The target is a Cof subfamily protein of the haloacid dehalogenase superfamily, from Paraburkholderia: METRSCAGRTSRLPWRAVVIDLDGTLLDNQGRLSNYSAQVLEHLHRREMKIIFATGRLDVDARRSLTKLGFTPTVVSCNGTLIKTGPSSPPALERTLAPASSVKILHFIQSVQLHVTLFSRAGWHALTPNPFFADYIAGSGLTCRYHTESELRSIKAFKILLQGDVIAADNAYTALRHRFGKVVALSRSSAQTIDIVSPNHNKMTAVRWFLARQQIALSQTIAFGDAMNDLELLSSVGHGVVMANAMPELKRHLPRHPQAPPNHQHGVARYLDQLLAL

The starting design is a 94-residue minibinder: EDFEEDLEEFAEDAKEDLEELLAAAKKNPDNEDLRELVEEELKEFKKHLENYIDFVDEDDDDDSSSDPNPDGGNANAYADIYYDLKEEVEEILQ

Structure prediction before any mutation:
Amino acid sequence: METRSCAGRTSRLPWRAVVIDLDGTLLDNQGRLSNYSAQVLEHLHRREMKIIFATGRLDVDARRSLTKLGFTPTVVSCNGTLIKTGPSSPPALERTLAPASSVKILHFIQSVQLHVTLFSRAGWHALTPNPFFADYIAGSGLTCRYHTESELRSIKAFKILLQGDVIAADNAYTALRHRFGKVVALSRSSAQTIDIVSPNHNKMTAVRWFLARQQIALSQTIAFGDAMNDLELLSSVGHGVVMANAMPELKRHLPRHPQAPPNHQHGVARYLDQLLAL
Amino acid sequence: EDFEEDLEEFAEDAKEDLEELLAAAKKNPDNEDLRELVEEELKEFKKHLENYIDFVDEDDDDDSSSDPNPDGGNANAYADIYYDLKEEVEEILQ
Repeated sequence: METRSCAGRTSRLPWRAVVIDLDGTLLDNQGRLSNYSAQVLEHLHRREMKIIFATGRLDVDARRSLTKLGFTPTVVSCNGTLIKTGPSSPPALERTLAPASSVKILHFIQSVQLHVTLFSRAGWHALTPNPFFADYIAGSGLTCRYHTESELRSIKAFKILLQGDVIAADNAYTALRHRFGKVVALSRSSAQTIDIVSPNHNKMTAVRWFLARQQIALSQTIAFGDAMNDLELLSSVGHGVVMANAMPELKRHLPRHPQAPPNHQHGVARYLDQLLAL
Repeated sequence: EDFEEDLEEFAEDAKEDLEELLAAAKKNPDNEDLRELVEEELKEFKKHLENYIDFVDEDDDDDSSSDPNPDGGNANAYADIYYDLKEEVEEILQ
């Protein structure tokens, strides 16, 4: 089989890093990494391209889906509040919600009809089982710990996840933005969810911070994503790619961005294979 | 007291992030992107510090404490944190 030399990719594709979302992007609809995708990423790693995964998942949860990789990946997790270069490495970046903010938010949301899950380095924490998250937890093989309200307030969390019906979530989001919008970052990954993290943190800011220390500019970076929590990253990198299965709202915001095949067809790997003549 | 601990933790986290960028900028003094990022991070730190102070002051106004909002003290205390960090940035980036 004839292959093009790496010299053919020179002046037109000056890419030094690739940043890849997991669910709906790299992973198939069962949350699995294909052998083909793993091989493409391993090839790029051997050619010294920096590979970063950027996810809303817990670090341990993300890494369970990446075990096929023949290298230890850097993972930006919990919506950009934690960066680890290996499962046993100390965090390169770790930002929990301020304790006073967490306590006030947890008190405020006692009156809303939403389920609360806190994301910490130890895992998930909640008051009661969450029917909106139970199937995911069961499929993950990880456990959620249950606490009293007082115990929950003492958890140092990267993220507070709220889940419930659409109307309750919309109302709570408006109220949370009004009361806390200057002291936390709020985002929605679906109509039923609200993600709450420390202010000025998202996938883009974490990736930029990490890559700048490696002397890699966002202009030298390729990124893939499928949801609105990828918007900042995709719009800021030199080559942002929207998945064919991406949320319609994301496509409307990025109508001129190139599109990769859908996640269930291994679209990230297929796109990179073609773009970089692998 | 809890306020001071929260602010100190917030400031230490942001300071740590900025110091990592500063170390990289010192090793690469001609990297304009890195210098711009350091300046941007310092600006964002100031903004978030101010927002956090305002947030706490608004909640404390419901408290029946004796003095009408004397919090020039809160603003002055946290100005020291910001200006110490700003001075460090200026010394390194000259």

The site includes target residues R95 to K104, R179 to V183, P199 to H201 and T205 to S219, and the binder meets it mainly with helices 1 and 2. All structures and outcomes here are computed, with each effect judged by comparing predicted interfaces, and nothing is measured. Each step modifies the template, meaning the best design so far.

## Step 1

Q: In binder helix 2, D33 grazes target A217, and D59 forms salt bridges with target K104 and R179. What do D33N and D59E do?

A: Computed binding goes down, so the template stays. N33 packs on A217 and E59 keeps the bridges, but binder N31 loses its hydrogen bond to target Q215, and contacts with target W209 thin out. The cost may lie in these indirect changes.

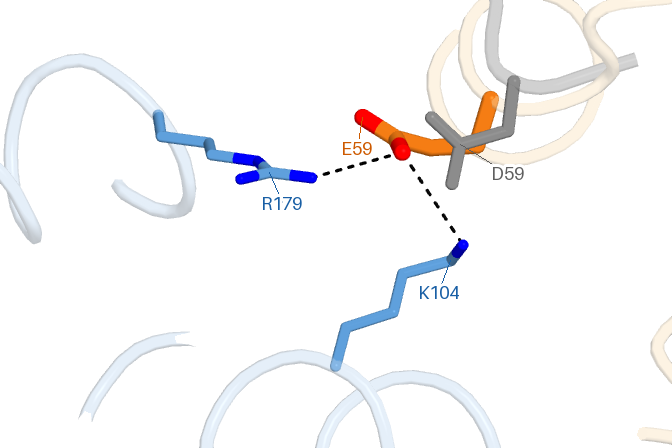
D59E beside target K104 and R179, with the old side chain gray, the new one orange and target residues blue. Here and below, any dashes link polar atoms that lie close in one sampled model; only those that persist from model to model count as bonds in the text.

## Step 2

Q: D13, in binder helix 1, packs on target R95 and makes a backbone hydrogen bond to it. E44, in helix 2, brushes target N200. How do D13Y and E44Q fare?

A: The pair is predicted to bind more weakly and is dropped. Q44 packs on N200, while Y13 keeps only the backbone bond, and binder N31 again lets go of target Q215. An acid may suit the positive R95 better than a ring does.

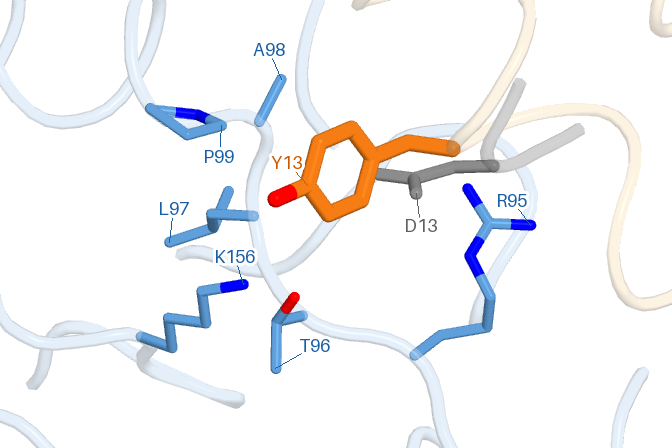
D13Y near target R95 to P99 and K156, with the old binder laid onto the new pose.

## Step 3

Q: Binder loop residue N31 hydrogen-bonds to target Q215, and F55 in helix 2 rests on target K104, F180 and V183. What follows from N31D and F55L?

A: The calculation disfavors them, and neither is kept. L55 retains those neighbors and adds target S101, but D31 hardly reaches Q215. Aspartate lacks asparagine's hydrogen-bond donor, which may matter, though the missing aromatic ring could also contribute.

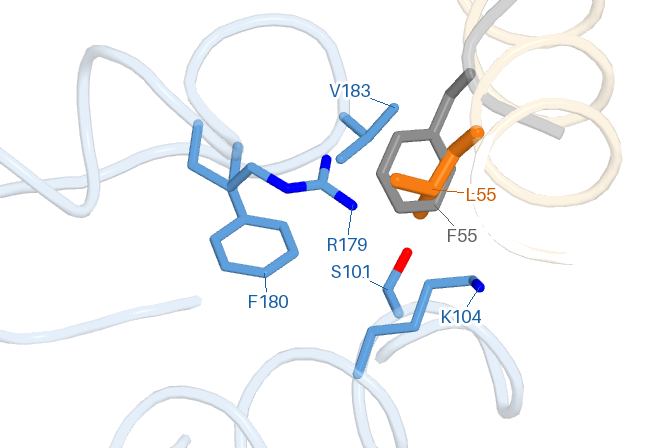
F55L among target S101, K104, R179, F180 and V183.

## Step 4

Q: In binder helix 1, L21 lies against target W209, and A24 only skims target R213 and Q215. What happens with L21A and A24L?

A: The predicted loss is large, and the template stands. The complex cannot be modelled with confidence, so there are no reliable new contacts to read. Alanine may leave W209 poorly covered, or leucine may crowd position 24.

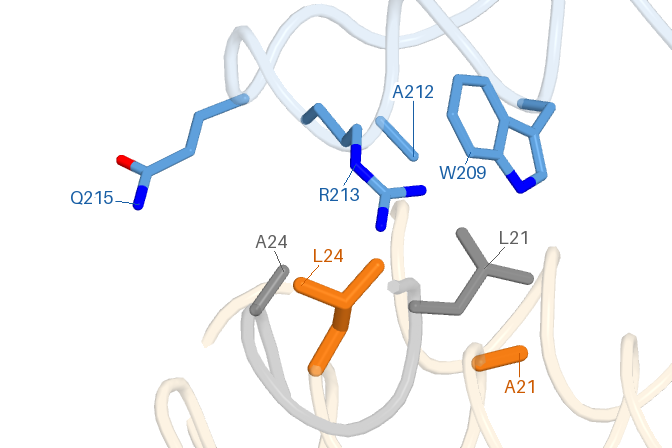
L21A and A24L with target W209, A212, R213 and Q215.

## Step 5

Q: E20, in binder helix 1, packs on target W209 and pairs with target R213. Binder F55 contacts target K104, F180 and V183. What do E20S and F55E bring?

A: Computed binding falls steeply, and both are discarded. S20 still touches W209 but trades the salt bridge for a hydrogen bond. E55 holds only V183. A charge probably fits poorly beside the nonpolar F180 and V183, although the lost bridge may share the blame.

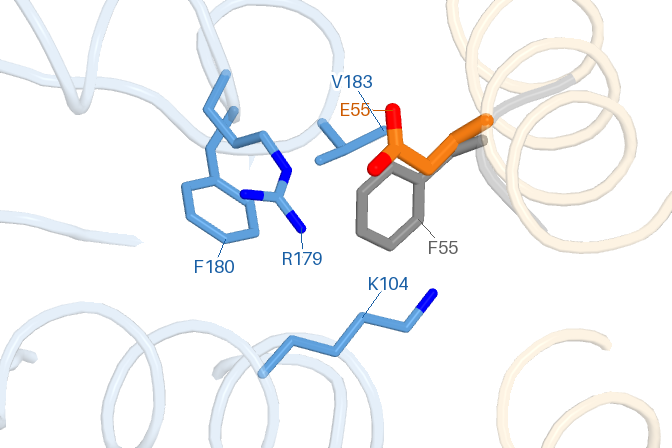
F55E with target K104, R179, F180 and V183.

## Step 6

Q: Binder A24 sits at the edge of target R213 and Q215, and binder N31 hydrogen-bonds to Q215. How does A24D with N31D compare?

A: It is a predicted loss, leaving the template unchanged. D24 gains a salt bridge with R213, yet D31 again gives up the bond to Q215. Both designs carrying N31D fall behind, which suggests that the amide is useful, though this substitution is never tested alone.

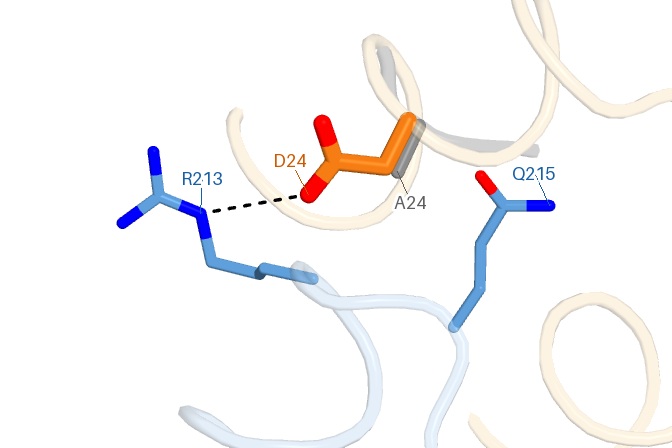
A24D next to target R213 and Q215.

## Step 7

Q: In binder helix 2, L37 packs on target R208, and E44 lightly touches target N200. What is the effect of L37Y and E44Q?

A: This design is predicted to bind more tightly and becomes the template. Y37 spreads over target R208, W209 and A212 and hydrogen-bonds to the W209 backbone, while binder L34 leaves A212. Q44 remains marginal. Tyrosine's broad ring and hydroxyl offer a plausible explanation, but the substitutions are not separated.

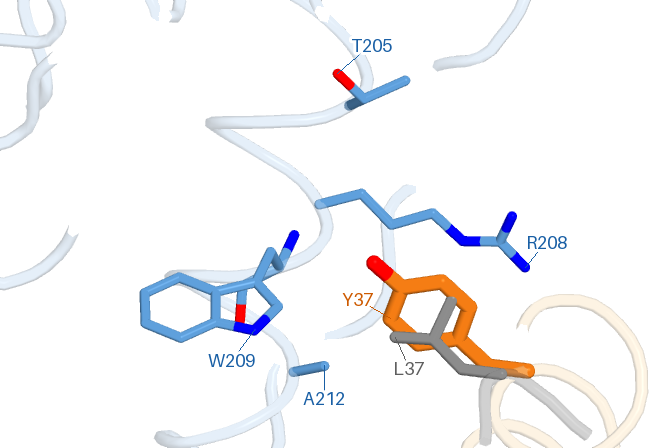
L37Y against target T205, R208, W209 and A212.

## Step 8

Q: Binder H48, in helix 2, packs on target N200, and binder D59 bridges to target K104 and R179. Where do H48Q and D59E lead?

A: Computed binding goes up, and both are carried forward. Q48 packs on target P199 and hydrogen-bonds to target N200 and the K182 backbone, while E59 preserves the bridges. A flexible amide seems well suited to these polar loop groups. D59E also appeared in the disfavored step 1, so its own contribution is unclear.

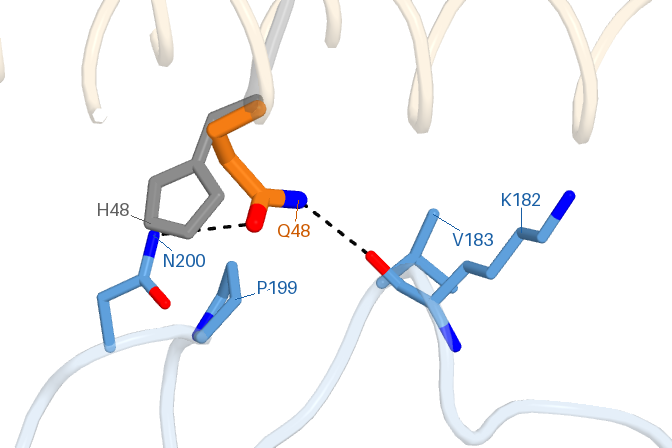
H48Q amid target K182, V183, P199 and N200.

## Step 9

Q: In binder helix 1, E9 forms a salt bridge with target K156, and D13 contacts target R95. What comes of E9Q and D13Y?

A: Predicted binding is essentially unchanged, so the template is retained. Both new residues hydrogen-bond to target T96, and Y13 packs on R95. These contacts may offset the loss of the K156 bridge and of binder F3's packing on target A100 and K104.

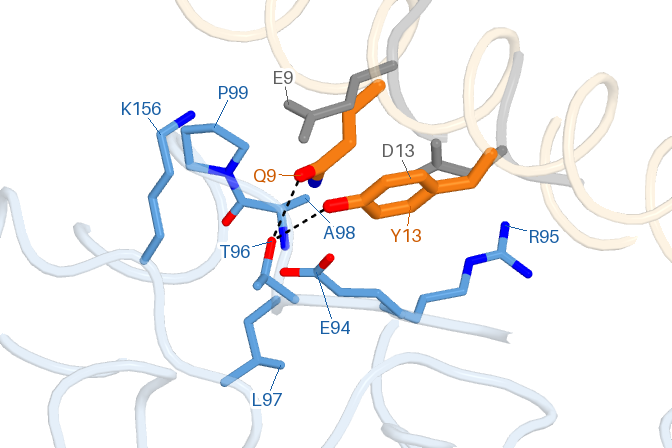
E9Q and D13Y alongside target E94 to P99 and K156.

## Step 10

Q: Binder D13 lies on target R95, whereas I53 in helix 2 has no lasting contact with the target. What about D13Y with I53V?

A: The variant is disfavored by the calculation and set aside. Y13 leaves R95 for target A98 and P99, binder F3 loses its contacts, and V53 stays clear of the target. Tyrosine settles differently in each design that carries it, suggesting that it finds no particularly good niche.

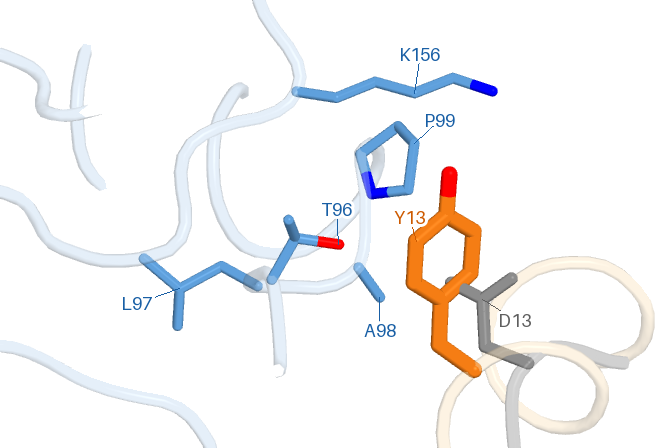
D13Y near target T96 to P99 and K156, with the old binder superimposed on the new pose.

## Step 11

Q: D6, in binder helix 1, packs on target A98 to A100 and hydrogen-bonds to the backbone of target A100 and S101. Binder E9 pairs with target K156. How do D6V and E9Y perform?

A: The design is predicted to bind far more weakly and is not kept. Y9 makes new contacts along target T96 to P99, but V6 loses the hydrogen bonds. Aspartate probably caps the exposed backbone NH groups at the start of that target helix, which valine cannot do. Losing the K156 bridge seems less important, since step 9 tolerated that.

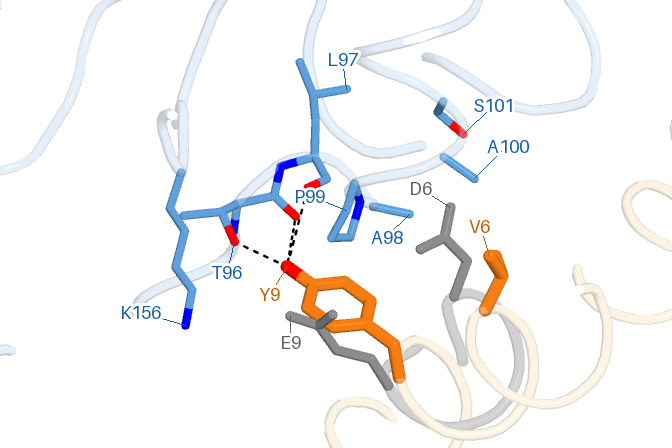
D6V and E9Y by target T96 to S101 and K156.

## Step 12

Q: At the binder's N-terminus, D2 grazes target A100, and F3 in helix 1 packs on target A100 and K104. What results from D2T and F3L?

A: A predicted gain makes this the new template. T2 and L3 keep the same neighbors, while binder E1 now packs on target P99 and binder Q48 on target N200. Leucine may fit this spot more comfortably, but the contacts do not clearly explain the gain.

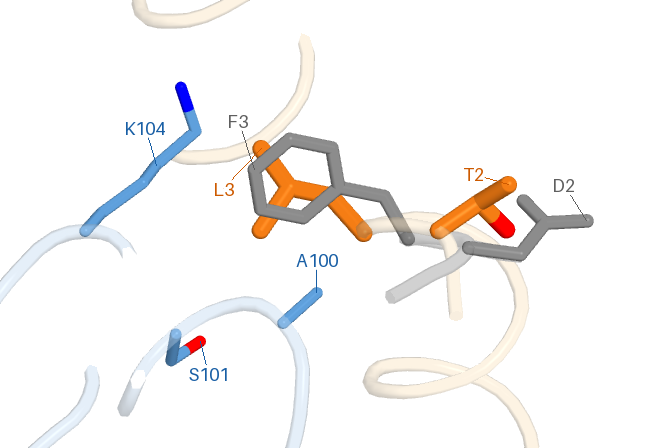
F3L and D2T near target A100, S101 and K104.

## Step 13

Q: In binder helix 1, L3 packs on target A100 and K104, and L21 on target W209. What changes with L3Q and L21M?

A: Computed binding drops sharply, so both leucines stay. M21 still touches W209, but Q3 makes no stable contact, and binder D6 loses its bond to the target A100 backbone. A nonpolar residue at position 3 may hold this end in place, though methionine could also fit less well at 21.

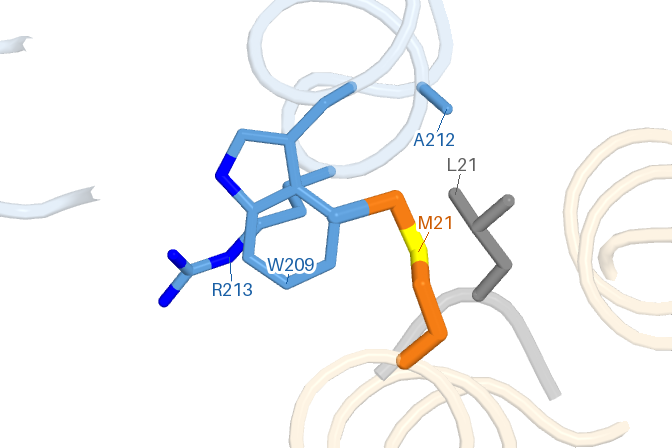
L21M with target W209, A212 and R213.

## Step 14

Q: In binder helix 2, K43 makes no consistent target contact, and D54 forms a salt bridge with target K182. How do K43E and D54E turn out?

A: The calculation finds little difference, and the template stays. E43 remains off the interface, and E54 keeps the bridge while adding some packing. The flexible K182 can apparently pair with either acid.

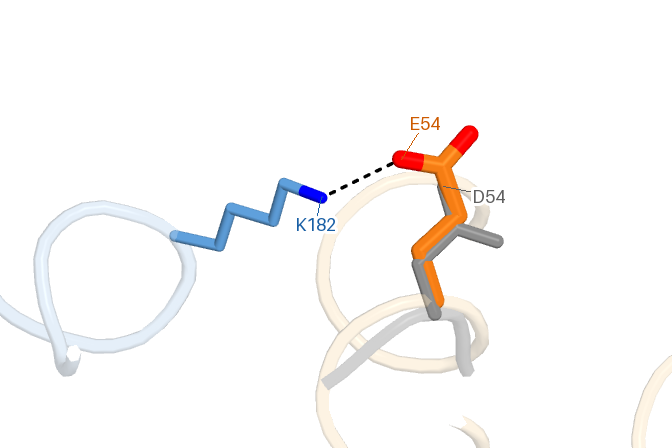
D54E beside target K182.

## Step 15

Q: Binder L21 rests on target W209, and binder F55 on target F180 and V183. What do L21F and F55H do?

A: They give a large predicted loss and are not adopted. F21 reaches target R208, W209 and A212, and H55 keeps its neighbors, but the binder's hydrogen bonds to target Q215 vanish, as does the one between binder D17 and W209. The bulkier F21 may shift the helix, and histidine may be too polar for its patch.

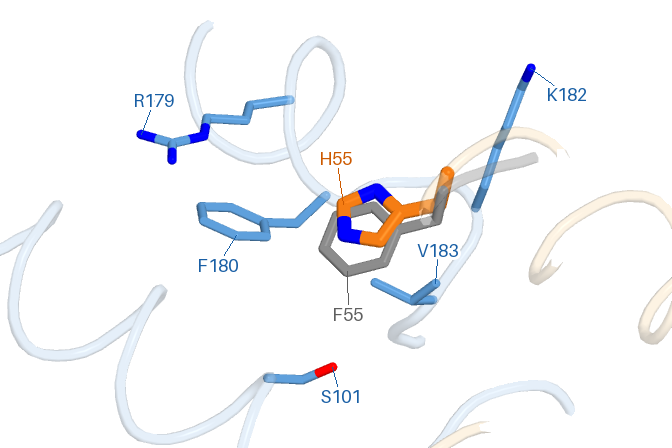
F55H among target S101, R179, F180, K182 and V183.

## What this target wants

The best design comes from step 12, carries D2T, F3L, L37Y, E44Q, H48Q and D59E, and has a confidently modelled interface. It is predicted to bind far more tightly than the start: ETLEEDLEEFAEDAKEDLEELLAAAKKNPDNEDLREYVEEELKQFKKQLENYIDFVDEEDDDDSSSDPNPDGGNANAYADIYYDLKEEVEEILQ

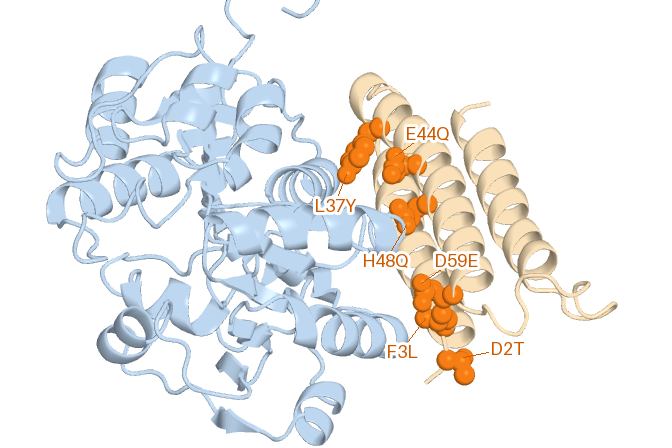
The final complex, with the target pale blue, the binder pale orange and the side chains that differ from the start as orange spheres.

Substitutions were always paired, so preferences at single positions are inferences. The predictions favor nonpolar packing by binder L3 on target A100 and K104, binder L21 and Y37 around target W209, and binder F55 on target F180 and V183.

They also favor well-placed hydrogen bonds, from binder D6 to the target A100 and S101 backbone, binder N31 to target Q215, and binder Q48 to target N200 and the K182 backbone. Acids at binder positions 13, 17, 20, 40, 54 and 59 complement target R95, R213, R208, K182, K104 and R179.

The calculations caution against polar residues at binder positions 3 and 55, valine at 6 and aspartate at 31. Every design that replaces binder L21 shows a large predicted loss, and tyrosine at 13 never accompanies a predicted gain.